Biochemist: The target is acyl carrier protein from Alphaproteobacteria.

Target sequence: MANLEATPATSSPNFPAAELASILREHLIKVVRARFRRKGLPLPTSDDEVVVMVVELDSMTVVELLSNLDDLVPFKVTESVVKAGGYDTISAAVEHVVGRLAAKWAKHHSGVTV

Starting minibinder: DEEEEEEEEEEEEEGLSEEEFLAKAKKFLKNLPKEFRREFEKDVEHFEERAEEVERLIKNKKISKRQMKKFRRLLRQLKRMYRRWLRRKRRQ

This is the structural model for those sequences.
């Protein structure tokens, strides 16, 4: 009885957007909190407020965290998914990177099958 | 197109030892134009700090494959930023 329920739907891959976003967001919050603590700058206790604050996220910060996403997708996660000028907010970084990964996922799974 | 170029560069850089890669990274940093450094000051400073940390880890035999992979990714990002900057300058 453990059949693949939707045999024709096996061509409909599930992009793990929520998991990718959660992992990247969580790590970026940790990095930003550590940076602000070192500078003695205040941050809200609420993570939801932190992710929408204007902070200076250099691209290198985001690129370093891509390794946490490598195992969630069937293709190489290259630095090209990160904006060269960085981002104003954690929310913008997460949205942009996950969106770029979604596009690569669609290409990888669009499959021109022979 | 750009993805194909990035893969070729990645393969070339992966053929180097940790110490050889670090030496190449430092040479690339040293040769960056002042104008580029000013435009991307935070990114360059970030990379410099990581390169110093990676150097200490290599000397103490404490660098992991994961840490080295992260550092290789950072150099590729820095090189990508420089290539995009050069293309802009050529149009001027």
């Amino acid at each position: 009885m453990a059949n693949l329920e939707a045999t024709p739907a096996t061509s409909s891959p599930n992009f793990p957007a929520a998991e990718l976003a959660s992992i990247l967001r969580e790590h970026l919050i940790k990095v930003v909190r550590a940076r602000f603590r070192r500078k003695g700058l205040p941050l809200p206790t609420s993570d939801d407020e932190v992710v929408v604050m204007v902070v200076e996220l250099d691209s290198m910060t985001v690129v370093e965290l891509l390794s946490n996403l490598d195992d969630l997708v069937p293709f190489k996660v290259t630095e090209s998914v990160v904006k060269a000028g960085g981002y104003d907010t954690i929310s913008a970084a997460v949205e942009h990177v996950v969106g770029r990964l979604a596009a690569k996922w669609a290409k990888h799974h669009s499959g021109v099958t022979v | 197109d750009e993805e194909e170029e990035e893969e070729e560069e990645e393969e070339e850089e992966e053929g180097l030892s940790e110490e050889e890669f670090l030496a190449k990274a430092k040479k690339f940093l040293k040769n960056l134009p002042k104008e580029f450094r000013r435009e991307f000051e935070k990114d360059v400073e970030h990379f410099e700090e990581r390169a110093e940390e990676v150097e200490r880890l290599i000397k103490n035999k404490k660098i992991s494959k994961r840490q080295m992979k992260k550092f290789r990714r950072l150099l590729r990002q820095l090189k990508r930023m420089y290539r995009r900057w050069l293309r802009r300058k050529r149009r001027q």

Every structure and binding effect we discuss is computed rather than measured.

The first trial is F40Q+L78I+R80Q. What happens?

Structural biologist: In the starting binder, Leu78 rests against target Met60, Phe40 grazes target Ala84, and Arg80 grazes target Glu79 and Ser80. The combination is predicted to be strongly deleterious, so the starting design stays. Ile78 still meets Met60, but neither glutamine holds a contact. Such small differences don't explain so large a loss.

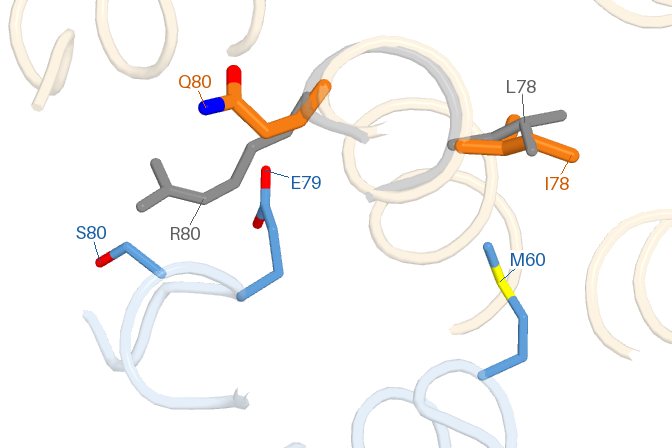
R80Q and L78I near target Met60, Glu79 and Ser80, with old side chains gray, new ones orange and target residues blue. Here and below, any dashes link polar atoms that lie close in one sampled model; the discussion ignores those that don't recur across predictions.

Biochemist: What about Q77H?

Structural biologist: Binder Gln77 hydrogen-bonds to target Ser59 and lies against Met60, Val63 and Glu79. The change is predicted to boost binding, and it is carried forward. His77 keeps those interactions and adds close contact with target Ser59 and Val82. Its flat ring probably fills this partly hydrophobic site better while still offering a polar nitrogen to the serine.

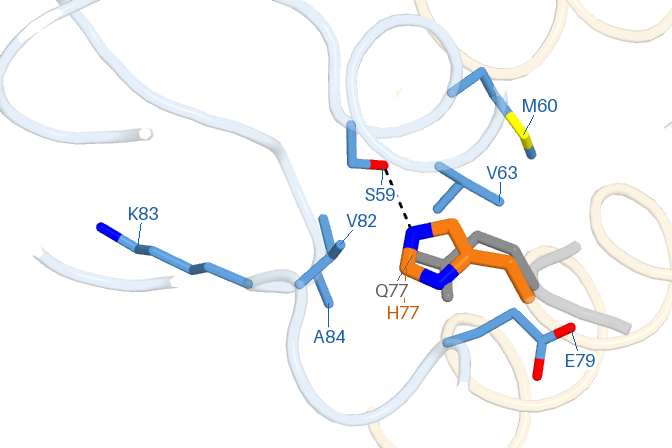
Q77H among target Ser59, Met60, Val63, Glu79 and Val82.

Biochemist: With His77 in place, how does E3D fare?

Structural biologist: Binder Glu3 forms a salt bridge with target Lys104. The change is predicted to be neutral and is not kept. The shorter aspartate has no lasting contact, which suggests that this bridge contributes little.

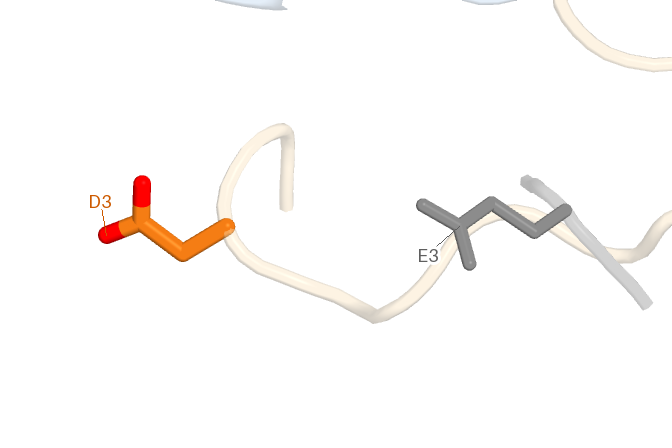
E3D, with the old binder laid onto the new pose and no target residue close enough to draw.

Biochemist: And E3A+D43G+R80Q?

Structural biologist: Besides the Glu3 bridge, this involves binder Asp43, which hydrogen-bonds to target Ser59 and the backbone of Ser59 and Met60, and binder Arg80, now bonded to the target's Val82 backbone. Computed binding is about level, so none is kept. Ala3 loses contact, Gly43 and Gln80 only brush the target, and binder Phe40 settles against target Ala84. Removing Asp43's negative charge from beside target Asp58 may offset the lost hydrogen bonds.

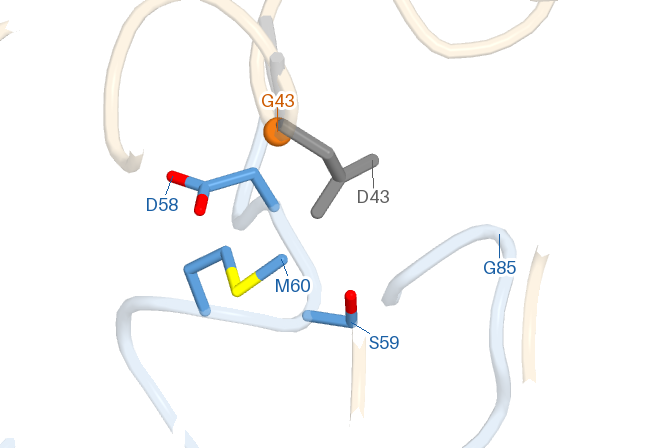
D43G beside target Asp58, Ser59, Met60 and Gly85.

Biochemist: What does R73E+L74F+M81N do?

Structural biologist: Binder Arg73 pairs with target Asp70 and bonds to the Val77 backbone. Leu74 covers target Met60, Val63 and Glu64, and Met81 touches target Ala84. There is a large predicted loss. Phe74 keeps the same neighbors and Asn81 bonds to target Ser59 and Gly85, but Glu73 makes only glancing contacts. Placing an acid near target Asp70 and Glu79 is a plausible cause, though this trial doesn't isolate it.

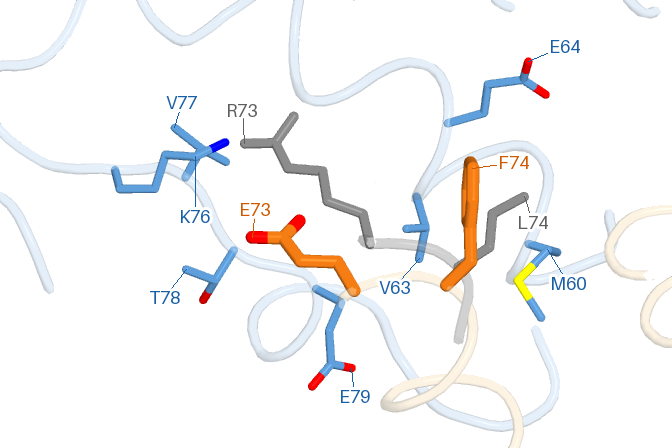
R73E and L74F with target Met60, Val63, Glu64, Val77 and Glu79.

Biochemist: How about E6Y+E7D+K70R?

Structural biologist: Binder Glu6 sits near the similarly charged target Glu79, Glu7 has no stable partner, and Lys70 skims target Glu64 and Ser67. The set is predicted to be neutral and is dropped. Tyr6 finds no partner, Asp7 grazes Glu79, and Arg70 leans on Glu64. Any relief from repulsion may be cancelled by contacts lost at binder Arg76 and Arg80.

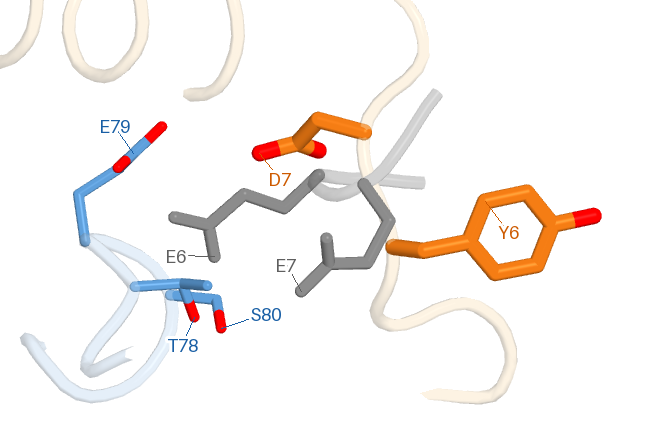
E6Y and E7D near target Thr78, Glu79 and Ser80.

Biochemist: Next is D43V+K70R+L74Y.

Structural biologist: Binder Asp43 bonds to target Ser59 and Met60, Lys70 lies at the margin, and Leu74 contacts target Met60, Val63 and Glu64. Computed binding goes down sharply. Val43 hardly reaches the target, Arg70 holds no contact, and Tyr74 trades Val63 for a hydrogen bond to Glu64. Binder Leu78 also leaves Met60, so the fit around that methionine may be disturbed.

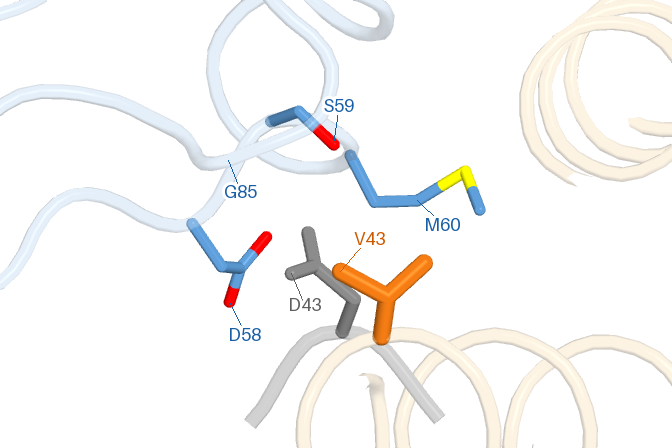
D43V with target Asp58, Ser59, Met60 and Gly85.

Biochemist: And D43F alone?

Structural biologist: Binder Asp43 accepts hydrogen bonds where a target helix begins, at Ser59 and Met60. The change is predicted to destabilize the complex greatly. Phe43 lies against target Asp58 and Met60 without those bonds, and binder Leu78 again loses Met60. Since glycine is tolerated here in combination, hydrophobic bulk in a tight polar spot seems a likelier cause than the missing bonds alone.

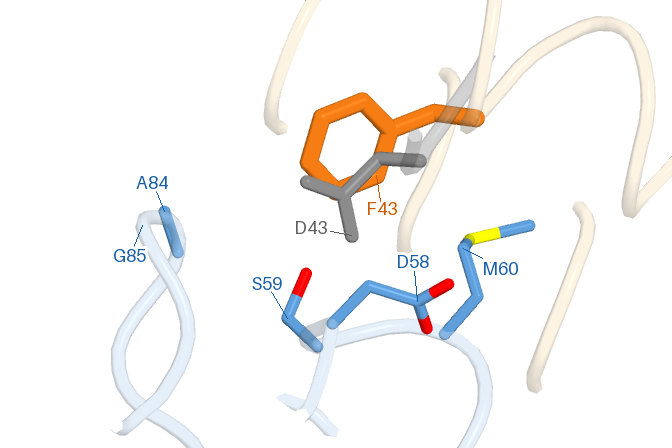
D43F beside target Asp58, Ser59, Met60, Ala84 and Gly85.

Biochemist: What comes of H46N?

Structural biologist: Binder His46 hydrogen-bonds to target Asp58, Thr61 and Glu64 while touching Met60. The change is predicted to diminish binding. Asn46 retains only Asp58 and Met60, so the smaller amide apparently cannot span this polar patch as the ring does.

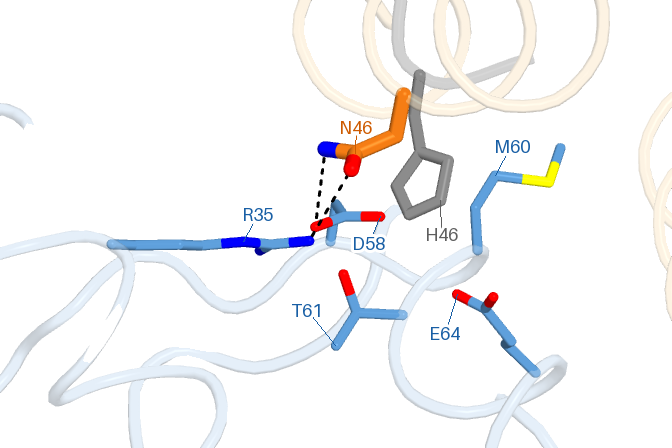
H46N with target Asp58, Met60, Thr61 and Glu64.

Biochemist: How does E3W+K42N+K70Y compare?

Structural biologist: Binder Glu3 and Lys42 form salt bridges with target Lys104 and Glu56 respectively, and Lys70 brushes target Glu64 and Ser67. The result is a predicted loss. Both bridges vanish, Asn42 just reaches target Asp58, and Tyr70 rests on Ser67. Losing the bridges together may matter, but no single change can be blamed.

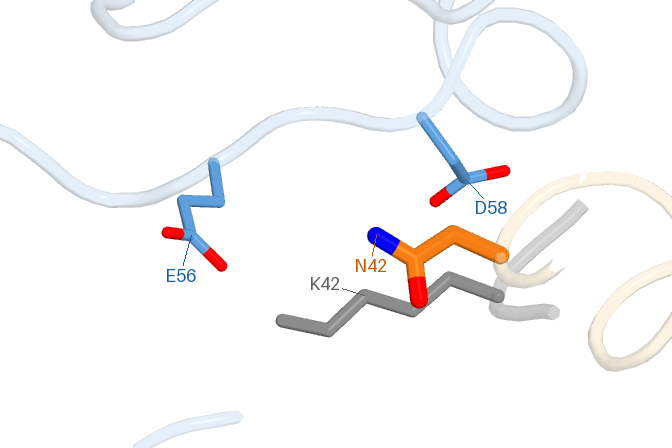
K42N near target Glu56 and Asp58.

Biochemist: What about G15K+K70V+L74Q?

Structural biologist: Binder Gly15 has no regular partner, Lys70 has only light contacts, and Leu74 lies across target Met60, Val63 and Glu64. Computed binding goes up, and all three changes join Q77H in the best design so far. Lys15 makes no stable contact, Val70 sits against Glu64, and Gln74 hydrogen-bonds to the Met60 backbone while still touching Met60 and Val63. Binder Phe40 and Asp43 also gain contacts with target Ala84 and Gly85, though some hydrogen bonds elsewhere disappear. Gln74's backbone bond may help, but the gain belongs to the set.

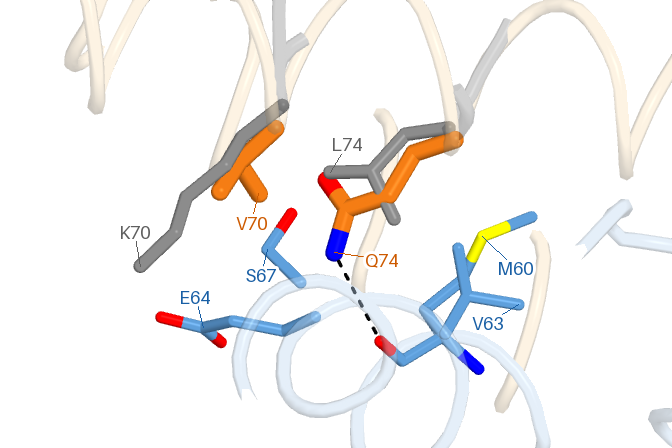
L74Q and K70V with target Met60, Val63, Glu64 and Ser67.

Biochemist: From that design, what does K42H do?

Structural biologist: Binder Lys42 pairs with target Glu56. The change is predicted to be neutral, so lysine stays. His42 only skims target Glu56 and Asp58, suggesting that this salt bridge is dispensable on its own.

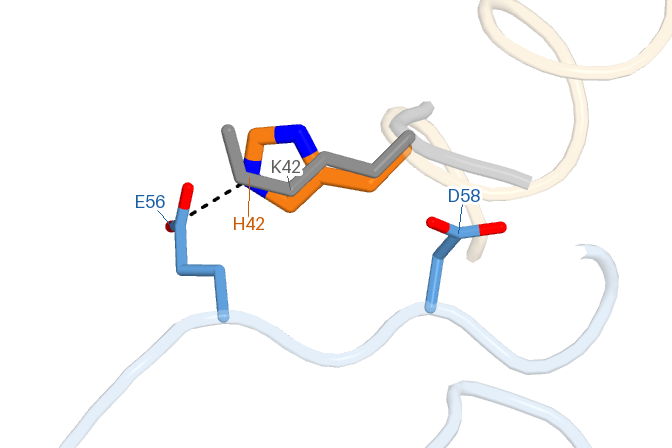
K42H beside target Glu56 and Asp58.

Biochemist: And Q74N?

Structural biologist: Binder Gln74 reaches the target's Met60 backbone and touches Val63. Shortening it is predicted to be deleterious. Asn74 still lies against Met60, but loses the backbone bond and Val63, bonding to target Glu64 instead. Glutamine's extra methylene probably places the amide where it is more useful.

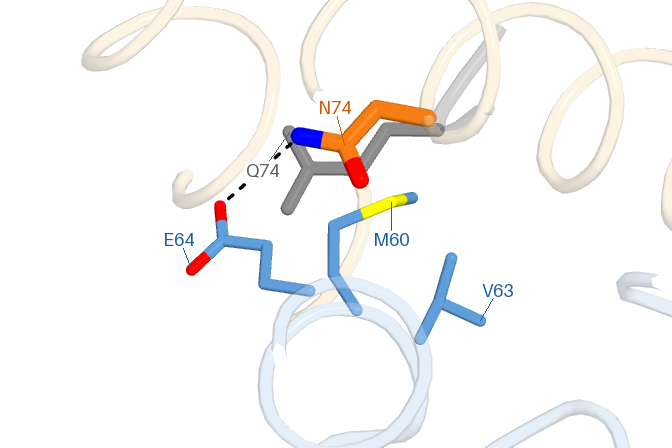
Q74N with target Met60, Val63 and Glu64.

Biochemist: How does E10K+F40Y+L78A turn out?

Structural biologist: Binder Glu10 pairs with target Lys76, Phe40 covers target Ala84 and Gly85, and Leu78 meets target Met60. Computed binding is essentially unchanged, and nothing is adopted. Tyr40 keeps the ring's contacts, Ala78 scarcely reaches Met60, and Lys10 faces a like charge. Binder Glu7 takes over the bridge to Lys76, which may compensate.

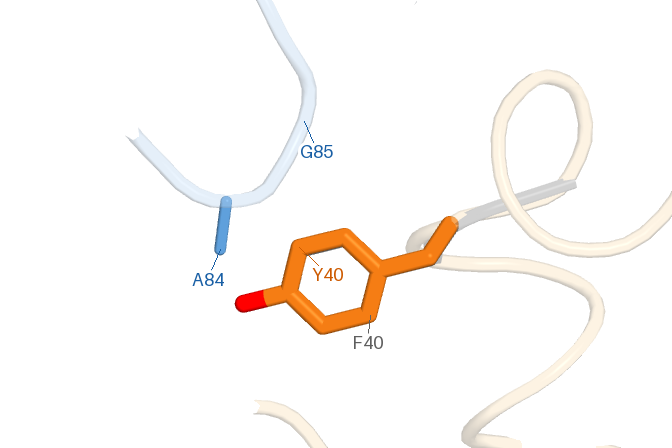
F40Y next to target Ala84 and Gly85.

Biochemist: What happens with H46Y+R66K+R76D?

Structural biologist: Binder His46 now bonds to target Asp58 and Thr61, Arg66 grazes the target helix around Ser67, and Arg76 forms a salt bridge with target Glu79. The set is predicted to diminish binding severely. Tyr46 bonds to target Glu64 instead, Lys66 stays marginal, and Asp76 puts a negative charge beside Glu79. Both the rearranged hydrogen bonds and the repulsion could contribute.

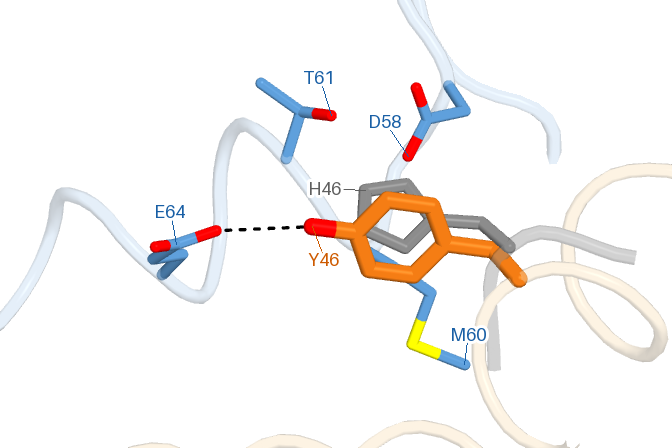
H46Y among target Asp58, Met60, Thr61 and Glu64.

Biochemist: And K42Y+Q74M+H77R?

Structural biologist: Binder Lys42 pairs with target Glu56, Gln74 bonds to the target's Met60 backbone, and His77 nestles between target Ser59, Val63 and Val82. The predicted loss is large. Tyr42 shifts to target Asp58 and Met74 lacks the backbone bond, while Arg77 adds a salt bridge to target Glu79 and new backbone bonds. However, binder Phe40 loses target Ala84 and Gly85. Accommodating the long arginine may cost more than its bonds return, though the other changes could be responsible.

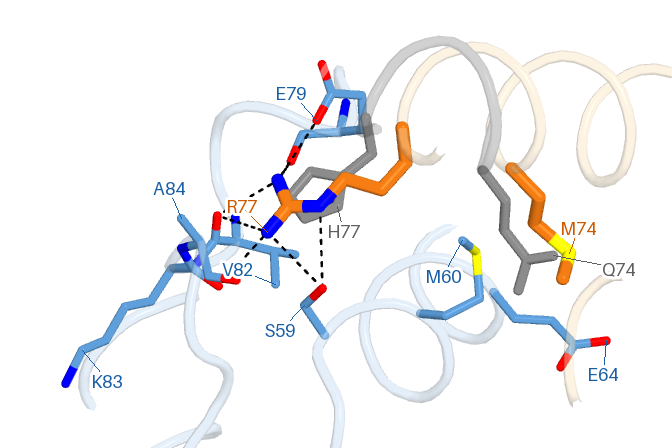
H77R and Q74M with target Ser59, Met60, Glu64, Glu79, Val82 and Lys83.

Biochemist: What does R73P do by itself?

Structural biologist: Binder Arg73 bridges target Asp70 and Glu79, bonds to Ser67 and the Val77 backbone, and lies along Leu66. The change is predicted to destabilize the complex. Pro73 merely brushes target Val63 and Glu79, and binder Lys69 loses its own bridge to Asp70. The missing network is the likely reason, and proline may also strain the binder's helix.

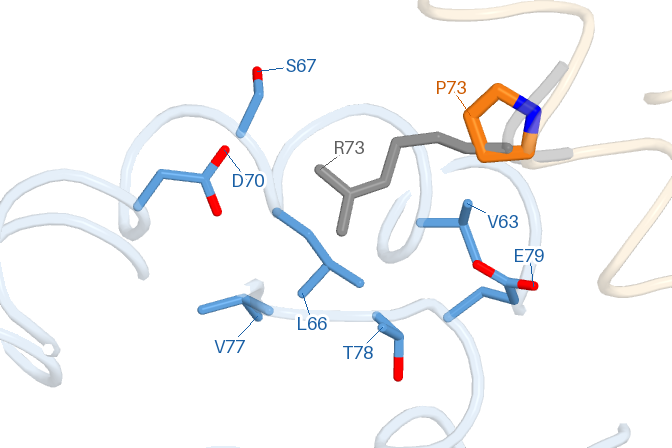
R73P near target Leu66, Ser67, Asp70, Val77 and Glu79.

Biochemist: How about E10P+R73F+R76Y?

Structural biologist: All three binder residues form salt bridges: Glu10 with target Lys76, Arg73 with target Asp70 and Glu79, and Arg76 with Glu79. Computed binding falls steeply. Pro10 has no lasting contact, Phe73 rests on Lys76, and Tyr76 rests on Glu79. Neutral rings probably substitute poorly for positive charges on this acidic surface, and the proline may disturb its helix.

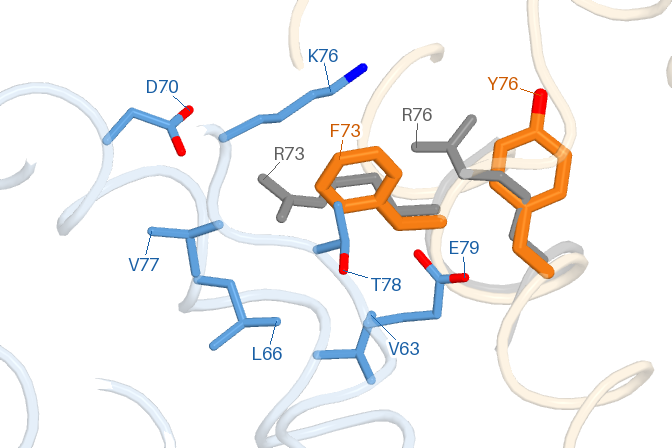
R73F and R76Y with target Leu66, Asp70, Lys76 and Glu79.

Biochemist: And R73Q+H77M+M81V?

Structural biologist: Binder Arg73 holds the network around target Asp70 and Glu79, His77 bonds to target Ser59, and Met81 touches target Ala84. The combination is predicted to be deleterious. Gln73 keeps only the bond to the target's Val77 backbone, Met77 fills the same site without bonding to Ser59, and Val81 still meets Ala84. The lost polar interactions are a reasonable explanation, though their shares can't be separated.

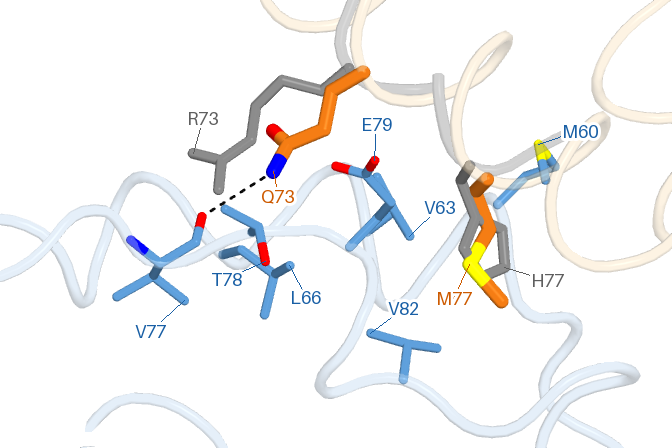
H77M and R73Q among target Met60, Val63, Val77, Glu79 and Val82.

Biochemist: Which design is best overall?

Structural biologist: The one carrying G15K+K70V+L74Q+Q77H. It shows a large predicted gain over the start, and its interface is modelled with confidence.

Final sequence: DEEEEEEEEEEEEEKLSEEEFLAKAKKFLKNLPKEFRREFEKDVEHFEERAEEVERLIKNKKISKRQMKVFRRQLRHLKRMYRRWLRRKRRQ

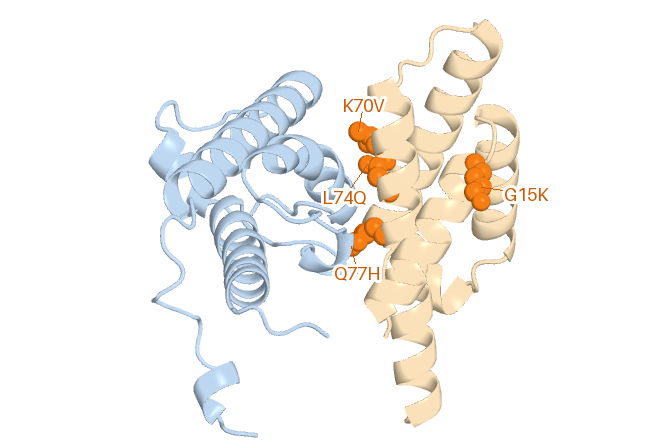
The whole final complex, with the target pale blue, the binder pale orange and side chains that differ from the start as orange spheres.

Biochemist: What does this target want from a binder?

Structural biologist: The predictions favor surrounding target Met60 and Val63 with side chains that both fit closely and form hydrogen bonds. On the binder, that means histidine at 77 for target Ser59, glutamine at 74 for the Met60 backbone, and histidine at 46 for target Asp58 and Thr61. They also favor positive charge facing target Asp70 and Glu79, most clearly arginine at 73 and probably at 76. Position 43 appears to suit aspartate, or possibly glycine. The outlying salt bridges from binder positions 3, 10 and 42 look individually expendable.

The predictions argue against a bulky hydrophobic residue at 43, shortening 46 or 74 to asparagine, and giving up Arg73. Combined changes also cast doubt on acids at 73 or 76, aromatic rings at 74, and arginine at 77, despite the extra bonds it makes.